The target was a deaminase from a Marinimicrobia bacterium. The site lay near its C-terminal end, where a strand ran beside a helix bearing both hydrophobic and charged side chains.

Target sequence: MTEKRNRVSWSEYFMNIAREVATRSTCDRKSVGAVIVRGKTILSTGYNGSIKGVEHCDDVGHEMENDHCVRTIHAEANAIVQAAKHGIRIEESEIYVTASPCYNCFKMIANSGINKIYFGEFYRDENVIELAKLLDIGLTDLSK

Starting nanobody: EVQLVESGGGLVQAGGSLRLSCVASGIDIERVLMAWYRQPPGNERDWVATIFPDVIRYADSVKGRFTVSRDNAKNTLYLQMNSLEPEDTATYYCWDQPDKIWGQGTLVTVSS

Predicted structure:
């Protein structure tokens, strides 16, 4: 009798990598990581943090708007910007984010041509749900 | 491979009720945006309701009469249709948004 080995699913695999990316976050309120994938290839990563060369929120305090620190760049945005910096095409790709994107990050994801979003912690935003439906951008909640 | 199979359609008199089922395989419906659509004879598909994950939205034409629910253990999406009207006559489809998969549909006919 042969026991089948339990390999994590691809979606769990990439989400676990996003969680590891989050460990480098420079914001102590919430650590978020993002991984952009096409097929089974990682194209880019990002974590939320201060603009390069600017003091971290831990050193100077948070600037808050709608319960979010606005001094930092979100993980999703950093992943997209890193791809742009290195000339990596991210159209028709997927993004794994440890927390569901806010409305602003969702808009950047949509305009970058990313067409699937996997998230590991639900942050309810009904506008994102409706817009994802309208724009045919897949939503998958991996916390379940 | 993702497959969606609708059932529960049939002929019912106005004012009656029906419960539609959508059994899914190859995907965990608790994790994805799922929806019900309907296509009246000779017309385009119209949105009926969306569920993701616990946020449920209804089209104005069915609000208060239709209820969406899930049985996660059976991986089944339901549409409870009450106070049916002849205008509800249509083929009803469930939809898996991220995979862009439709079921084959189940016909509901509401007679006067």
């Amino acid at each position: 009798m042969t026991e089948k080995r339990n390999r994590v699913s691809w979606s769990e695999y990439f989400m676990n990598i996003a969680r590891e990316v989050a460990t480098r976050s420079t914001c102590d309120r919430k650590s978020v990581g993002a991984v952009i994938v096409r097929g089974k290839t990682i194209l880019s990563t990002g974590y939320n943090g201060s603009i390069k060369g600017v003091e971290h929120c831990d050193d100077v305090g948070h600037e808050m708007e709608n319960d979010h620190c606005v001094r930092t760049i979100h993980a999703e945005a950093n992943a997209i910007v890193q791809a742009a910096k290195h000339g990596i095409r991210i159209e028709e790709s997927e993004i794994y984010v440890t927390a569901s994107p806010c409305y602003n990050c969702f808009k950047m994801i949509a305009n970058s041509g990313i067409n699937k979003i996997y998230f590991g912690e639900f942050y309810r935003d009904e506008n994102v749900i409706e817009l994802a439906k309208l724009l045919d951008i897949g939503l998958t909640d991996l916390s379940k | 491979e993702v497959q969606l199979v609708e059932s529960g359609g049939g002929l019912v008199q106005a004012g009656g009720s029906l419960r539609l089922s959508c059994v899914a395989s190859g995907i965990d419906i608790e994790r994805v945006l799922m929806a019900w659509y309907r296509q009246p004879p000779g017309n385009e598909r119209d949105w009926v309701a969306t569920i993701f994950p616990d946020v449920i939205r209804y089209a104005d034409s069915v609000k208060g009469r239709f209820t969406v629910s899930r049985d996660n253990a059976k991986n089944t999406l339901y549409l409870q249709m009450n106070s049916l009207e002849p205008e509800d006559t249509a083929t009803y489809y469930c939809w898996d948004q991220p995979d862009k998969i439709w079921g084959q549909g189940t016909l509901v006919t509401v007679s006067s």

All structures and binding effects here were model predictions, and experiments might show otherwise. Residues were numbered sequentially along each chain, without an antibody numbering scheme.

At the start, the binder's CDR1 paired its backbone with target Asp141 through Arg31. In CDR2, Phe52 lay against target Phe119, Ile129, Leu139 and Asp141, while CDR3 reached target Ala132 and the stretch from Asp136 to Leu139.

## Variant 1: positions 57 and 98

Changing arginine 57 to serine and proline 98 to valine greatly raised predicted binding. Position 57 lost its salt bridge with target Glu130. Val98 kept proline's contact with target Gly138, reached Leu139 and made a backbone hydrogen bond to Lys116.

Elsewhere, binder Leu33 paired its backbone with target Leu139 as Gln97 lost its bond there, and binder Trp47 replaced Trp95 against target Lys133. Removing proline may have let the loops settle along the strand, though neither substitution was tested alone. Both were carried forward.

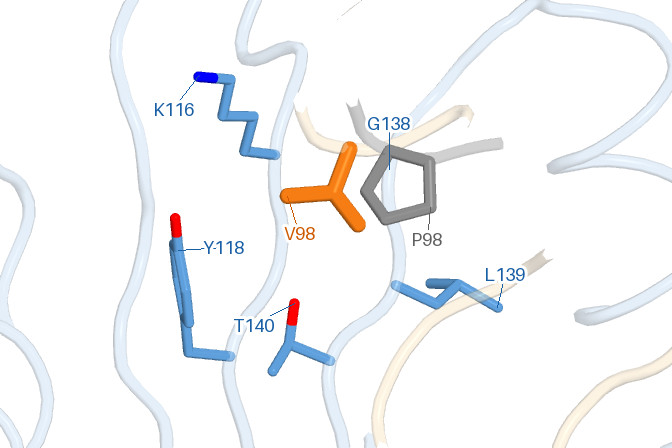
Proline 98 to valine, with the old side chain gray, the new one orange and target residues, including Lys116, Gly138 and Leu139, blue. In every panel, a dashed line is a polar contact in that particular model; only those that persist from model to model count as bonds in the text.

## Variant 2: positions 29 and 32

With isoleucine 29 to valine and valine 32 to isoleucine, computed affinity improved over the running best. Position 29 made no lasting target contact in either form. Val32 had only grazed target Leu139 and Thr140, whereas Ile32 rested against Thr140, suggesting that its extra carbon filled a gap. Both substitutions were kept.

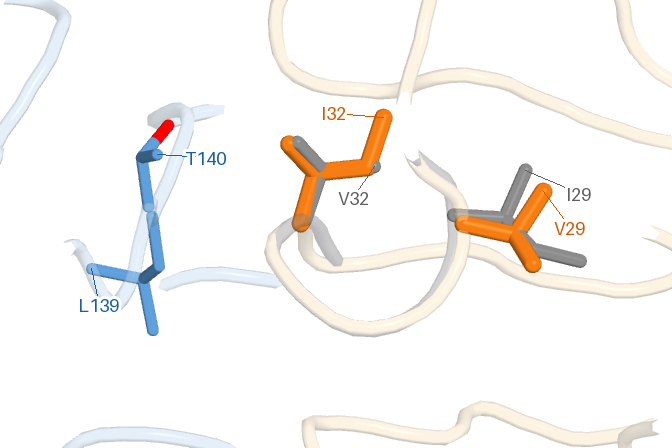
Valine 32 to isoleucine and isoleucine 29 to valine, with target Leu139 and Thr140.

## Variant 3: positions 31 and 52

Per the model, arginine 31 to lysine with phenylalanine 52 to arginine probably impaired recognition severely. No reliable bound arrangement emerged, and the pair was dropped. Phe52 had covered target Phe119, Phe122, Ile129 and Leu139, a hydrophobic patch where burying a charge would likely be costly, although the change at 31 may have contributed.

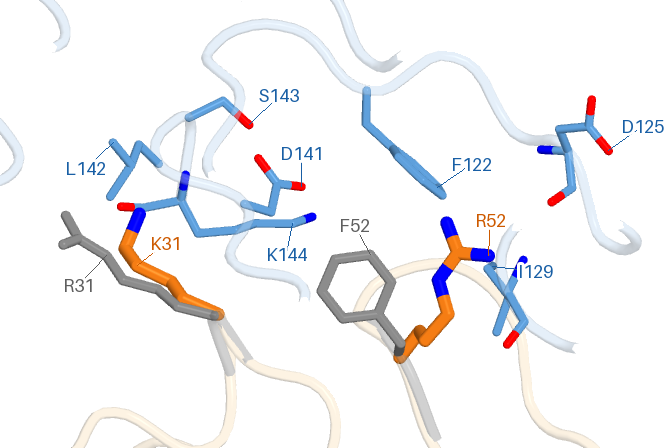
Phenylalanine 52 to arginine and arginine 31 to lysine, overlaid on the earlier pose near target Phe122, Ile129 and Asp141.

## Variant 4: position 97

Taken alone, glutamine 97 to isoleucine was expected to bind far less tightly than the running best, and was discarded. Gln97 had hydrogen-bonded to the backbone of target Ala132 and Ile137. Isoleucine's side chain offered no such bonds, which may explain why the variant could not be placed with confidence.

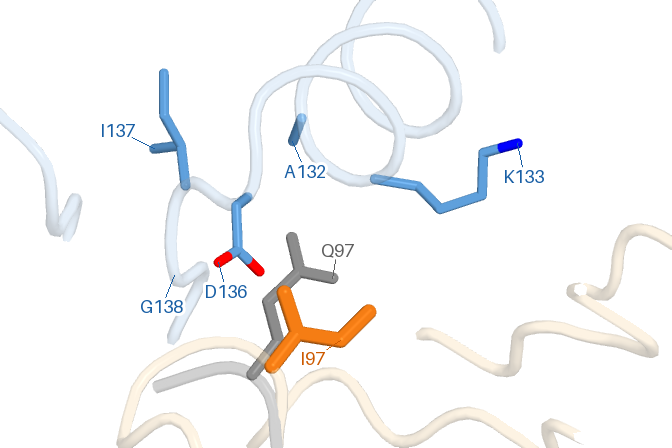
Glutamine 97 to isoleucine, overlaid on the earlier pose near target Ala132, Asp136 and Ile137.

## Variant 5: position 53

Changing proline 53 to lysine raised predicted binding. Lys53 preserved the contacts with target Phe122 and Asp141 and added a salt bridge to the latter, a plausible source of the gain. Binder residues 30, 31 and 53 released target Lys144, while Arg31 gained hydrogen bonds to the backbone of Asp141 and Ser143. Binder Thr50 also settled against target Lys133. Lys53 joined the running best.

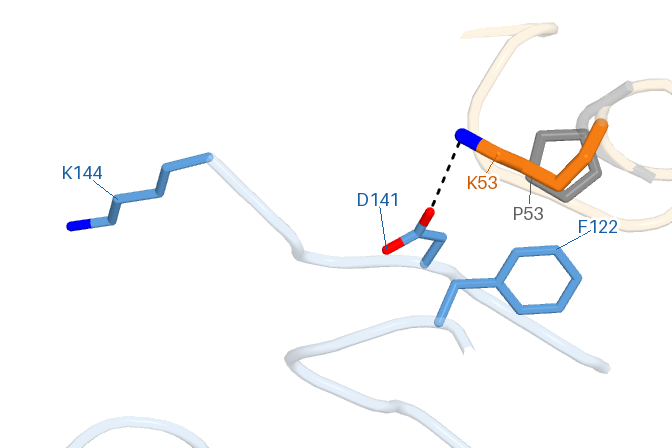
Proline 53 to lysine, with target Phe122, Asp141 and Lys144.

## Variant 6: positions 31 and 33

With arginine 31 to glutamate and leucine 33 to phenylalanine, modelled affinity fell far below that of the running best. The original residues had paired their backbones with target Asp141 and Leu139, whereas the variant had no dependable placement. Repulsion between Glu31 and target Asp141 was one possible cause, but the ring's effect could not be separated. Neither was kept.

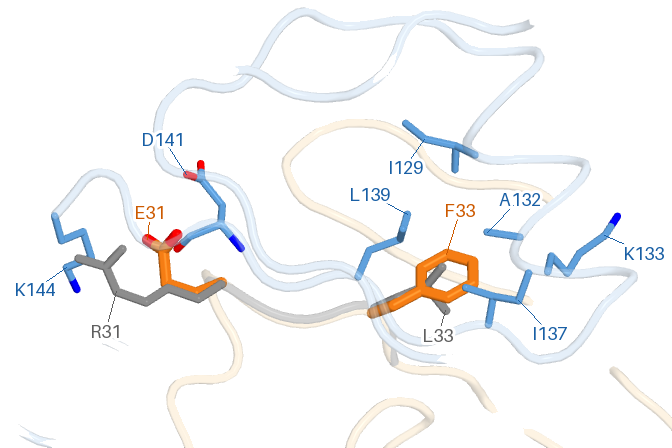
Leucine 33 to phenylalanine and arginine 31 to glutamate, with target Lys133, Leu139 and Asp141.

## Variant 7: position 100

According to the model, lysine 100 to leucine probably weakened recognition greatly. Lys100 had lain against target Asp136, forming a salt bridge and a hydrogen bond to its backbone. Leu100 held no stable contact, suggesting that this acidic loop needed a charged or polar partner. Lysine stayed.

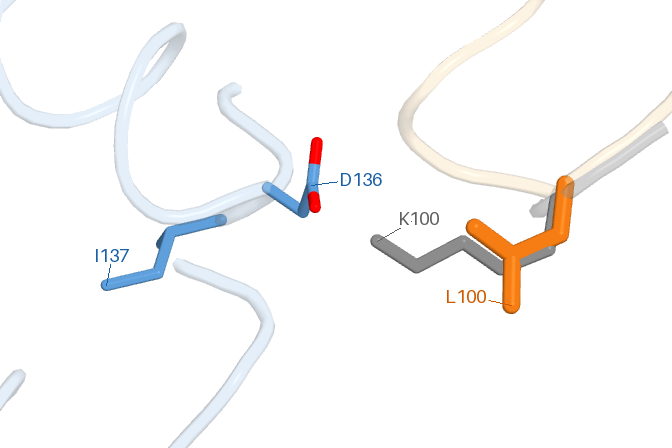
Lysine 100 to leucine, with target Asp136 and Ile137.

## Variant 8: positions 33 and 50

Taken together, leucine 33 to arginine and threonine 50 to leucine gave a variant predicted to bind far less tightly than the running best. Leu33 had touched target Leu139, and Thr50 target Lys133, but the new contacts were uncertain. Arginine may have been ill suited to a hydrophobic surface beside a lysine. The pair was set aside.

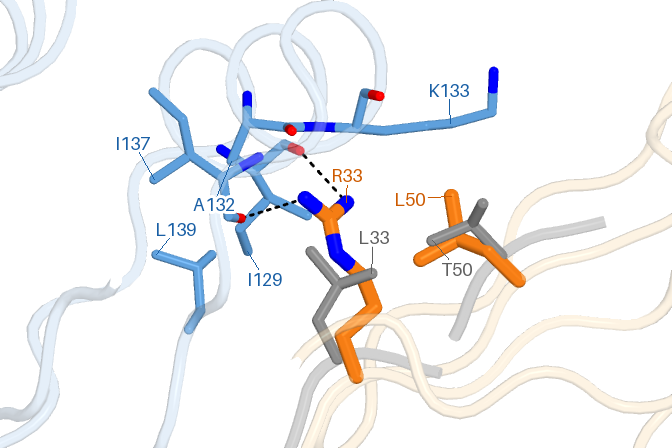
Leucine 33 to arginine and threonine 50 to leucine, with target Ile129, Lys133 and Leu139.

## Variant 9: position 98

Changing valine 98 to isoleucine sharply lowered predicted binding. Ile98 kept the backbone hydrogen bond to target Lys116 and the contact with Gly138, but leaned on Lys116 and Tyr118 instead of Leu139. The larger side chain may have fitted the strand less well, although this modest shift hardly explained so large a loss. Valine was retained.

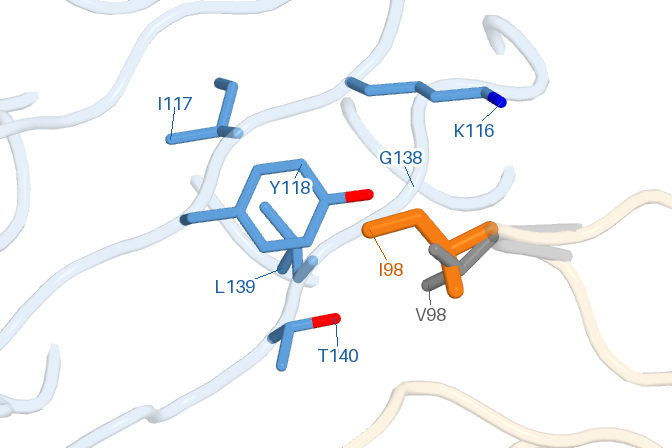
Valine 98 to isoleucine, with target Lys116, Tyr118, Gly138 and Leu139.

## Variant 10: positions 52 and 98

After phenylalanine 52 to glutamine and valine 98 to proline, computed affinity was greatly diminished versus the running best. No convincing complex formed, and both were rejected. A polar amide at the target's hydrophobic patch could have been responsible, as could the return of proline, which had earlier lacked valine's contacts with target Lys116 and Leu139.

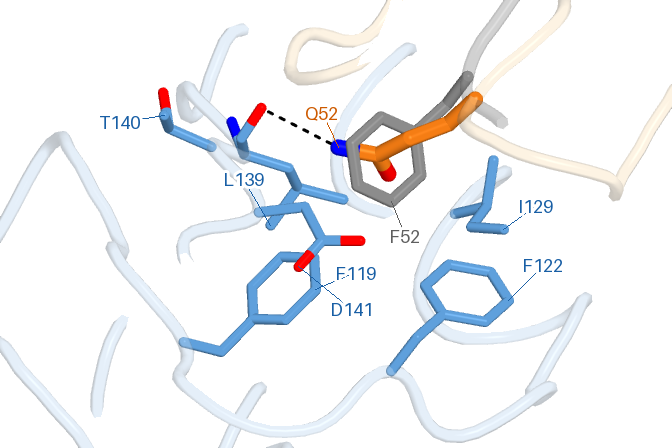
Phenylalanine 52 to glutamine, with target Phe119, Phe122, Ile129 and Leu139.

## Variant 11: positions 32 and 54

Per the model, isoleucine 32 to asparagine with aspartate 54 to threonine probably impaired recognition. Asn32 exchanged packing against target Thr140 for a hydrogen bond. Asp54 had formed a salt bridge with target Arg124, which Thr54 only brushed. The new bond apparently did not repay these losses, and the running best stood.

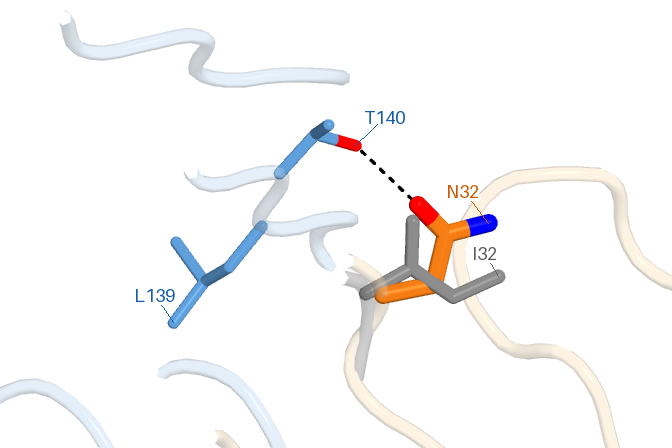
Isoleucine 32 to asparagine, with target Leu139 and Thr140.

## Variant 12: positions 31 and 32

The variant combining arginine 31 to tryptophan and isoleucine 32 to proline was expected to bind much less tightly than the running best. It found no well-defined position and was dropped. Proline may have distorted the backbone that paired with the target strand, while tryptophan may have forfeited arginine's hydrogen bonds to target Asp141 and Ser143.

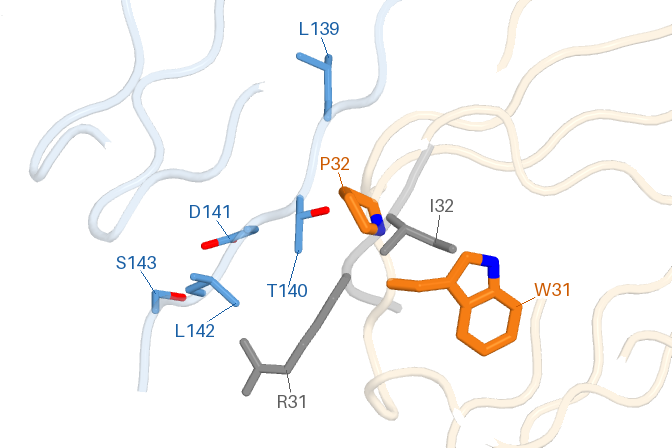
Arginine 31 to tryptophan and isoleucine 32 to proline, overlaid on the earlier pose along target Leu139 to Ser143.

## Variant 13: positions 32 and 50

Changing isoleucine 32 to valine and threonine 50 to isoleucine left predicted binding about the same. Val32 still met target Thr140, Ile50 still met target Lys133, and binder Phe52 gained contact with Thr140. Both positions seemed to tolerate similar branched side chains, unless opposing effects cancelled. The running best was unchanged.

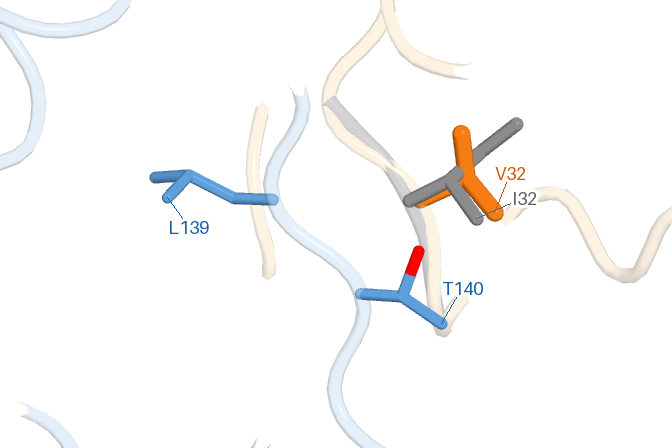
Isoleucine 32 to valine, with target Leu139 and Thr140.

## Variant 14: positions 52 and 57

With phenylalanine 52 to methionine and serine 57 to leucine, modelled affinity improved over the running best. Met52 stayed on target Phe119, Ile129 and Leu139, giving up Phe122 and reaching Thr140. Ser57 had by then formed a hydrogen bond to target Glu130, which Leu57 replaced with packing against Ile129 and Glu130. Together they may have covered the nonpolar surface between helix and strand more closely, and both were carried forward.

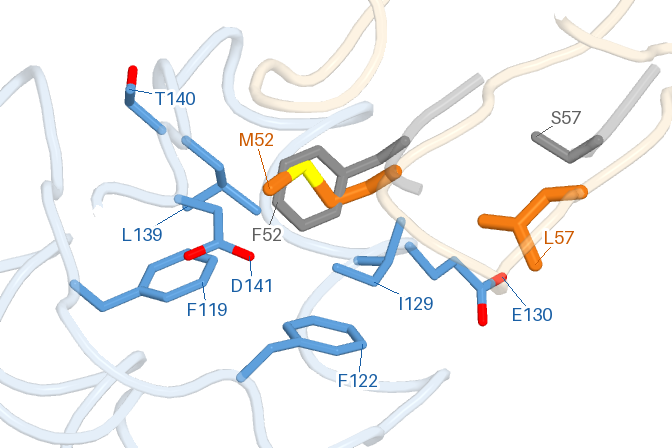
Phenylalanine 52 to methionine and serine 57 to leucine, with target Phe119, Ile129, Glu130 and Leu139.

## Variant 15: positions 31 and 33

In the model, arginine 31 to asparagine with leucine 33 to tyrosine probably weakened recognition. Both backbone pairings survived, and Tyr33 added packing along the target helix and hydrogen bonds to the backbone of Ile129 and Lys133. However, Asn31 lacked arginine's additional bonds to target Asp141 and Ser143, and binder Thr50 lost contact with Lys133. These losses perhaps outweighed the additions, and neither substitution was kept.

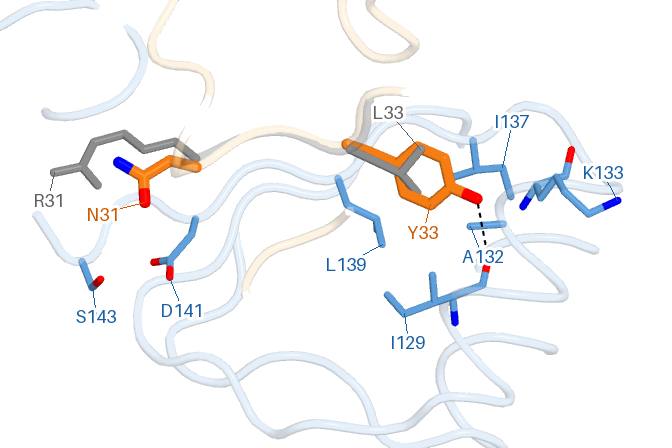
Leucine 33 to tyrosine and arginine 31 to asparagine, with target Ile129, Lys133, Asp141 and Ser143.

## The resulting design

The best design overall was variant 14, predicted to bind far better than the start. It carried Val29, Ile32, Met52, Lys53, Leu57 and Val98.

Final sequence: EVQLVESGGGLVQAGGSLRLSCVASGIDVERILMAWYRQPPGNERDWVATIMKDVILYADSVKGRFTVSRDNAKNTLYLQMNSLEPEDTATYYCWDQVDKIWGQGTLVTVSS

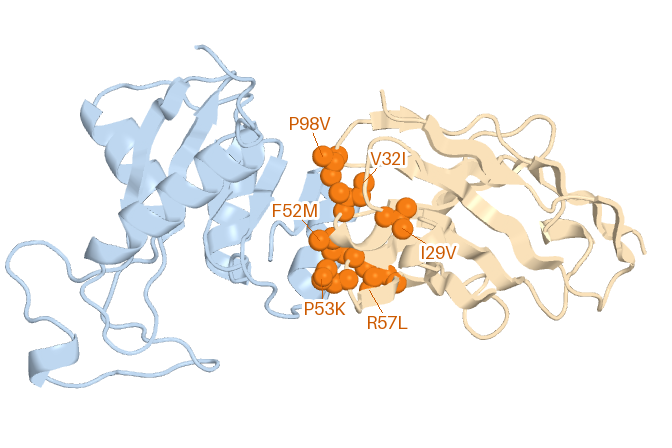
The whole final complex, with the target pale blue, the binder pale orange and side chains that differ from the start as orange spheres.

The predictions favored a binder whose Arg31 and Leu33 paired backbones with target Asp141 and Leu139, with a branched nonpolar residue at 32 against Thr140. They favored hydrophobic side chains at binder positions 52 and 57 around target Ile129, glutamine at 97 to bond with the target backbone, and valine at 98. Complementary charges completed the interface, with binder Lys53, Asp54 and Lys100 facing target Asp141, Arg124 and Asp136, respectively.

The clearest substitutions to avoid were nonpolar replacements for Gln97 or Lys100 and the enlargement of Val98 to isoleucine. On the weaker evidence of paired substitutions, the predictions also disfavored charged or polar residues at 52, proline or asparagine at 32, and replacing Arg31, Leu33 or Asp54.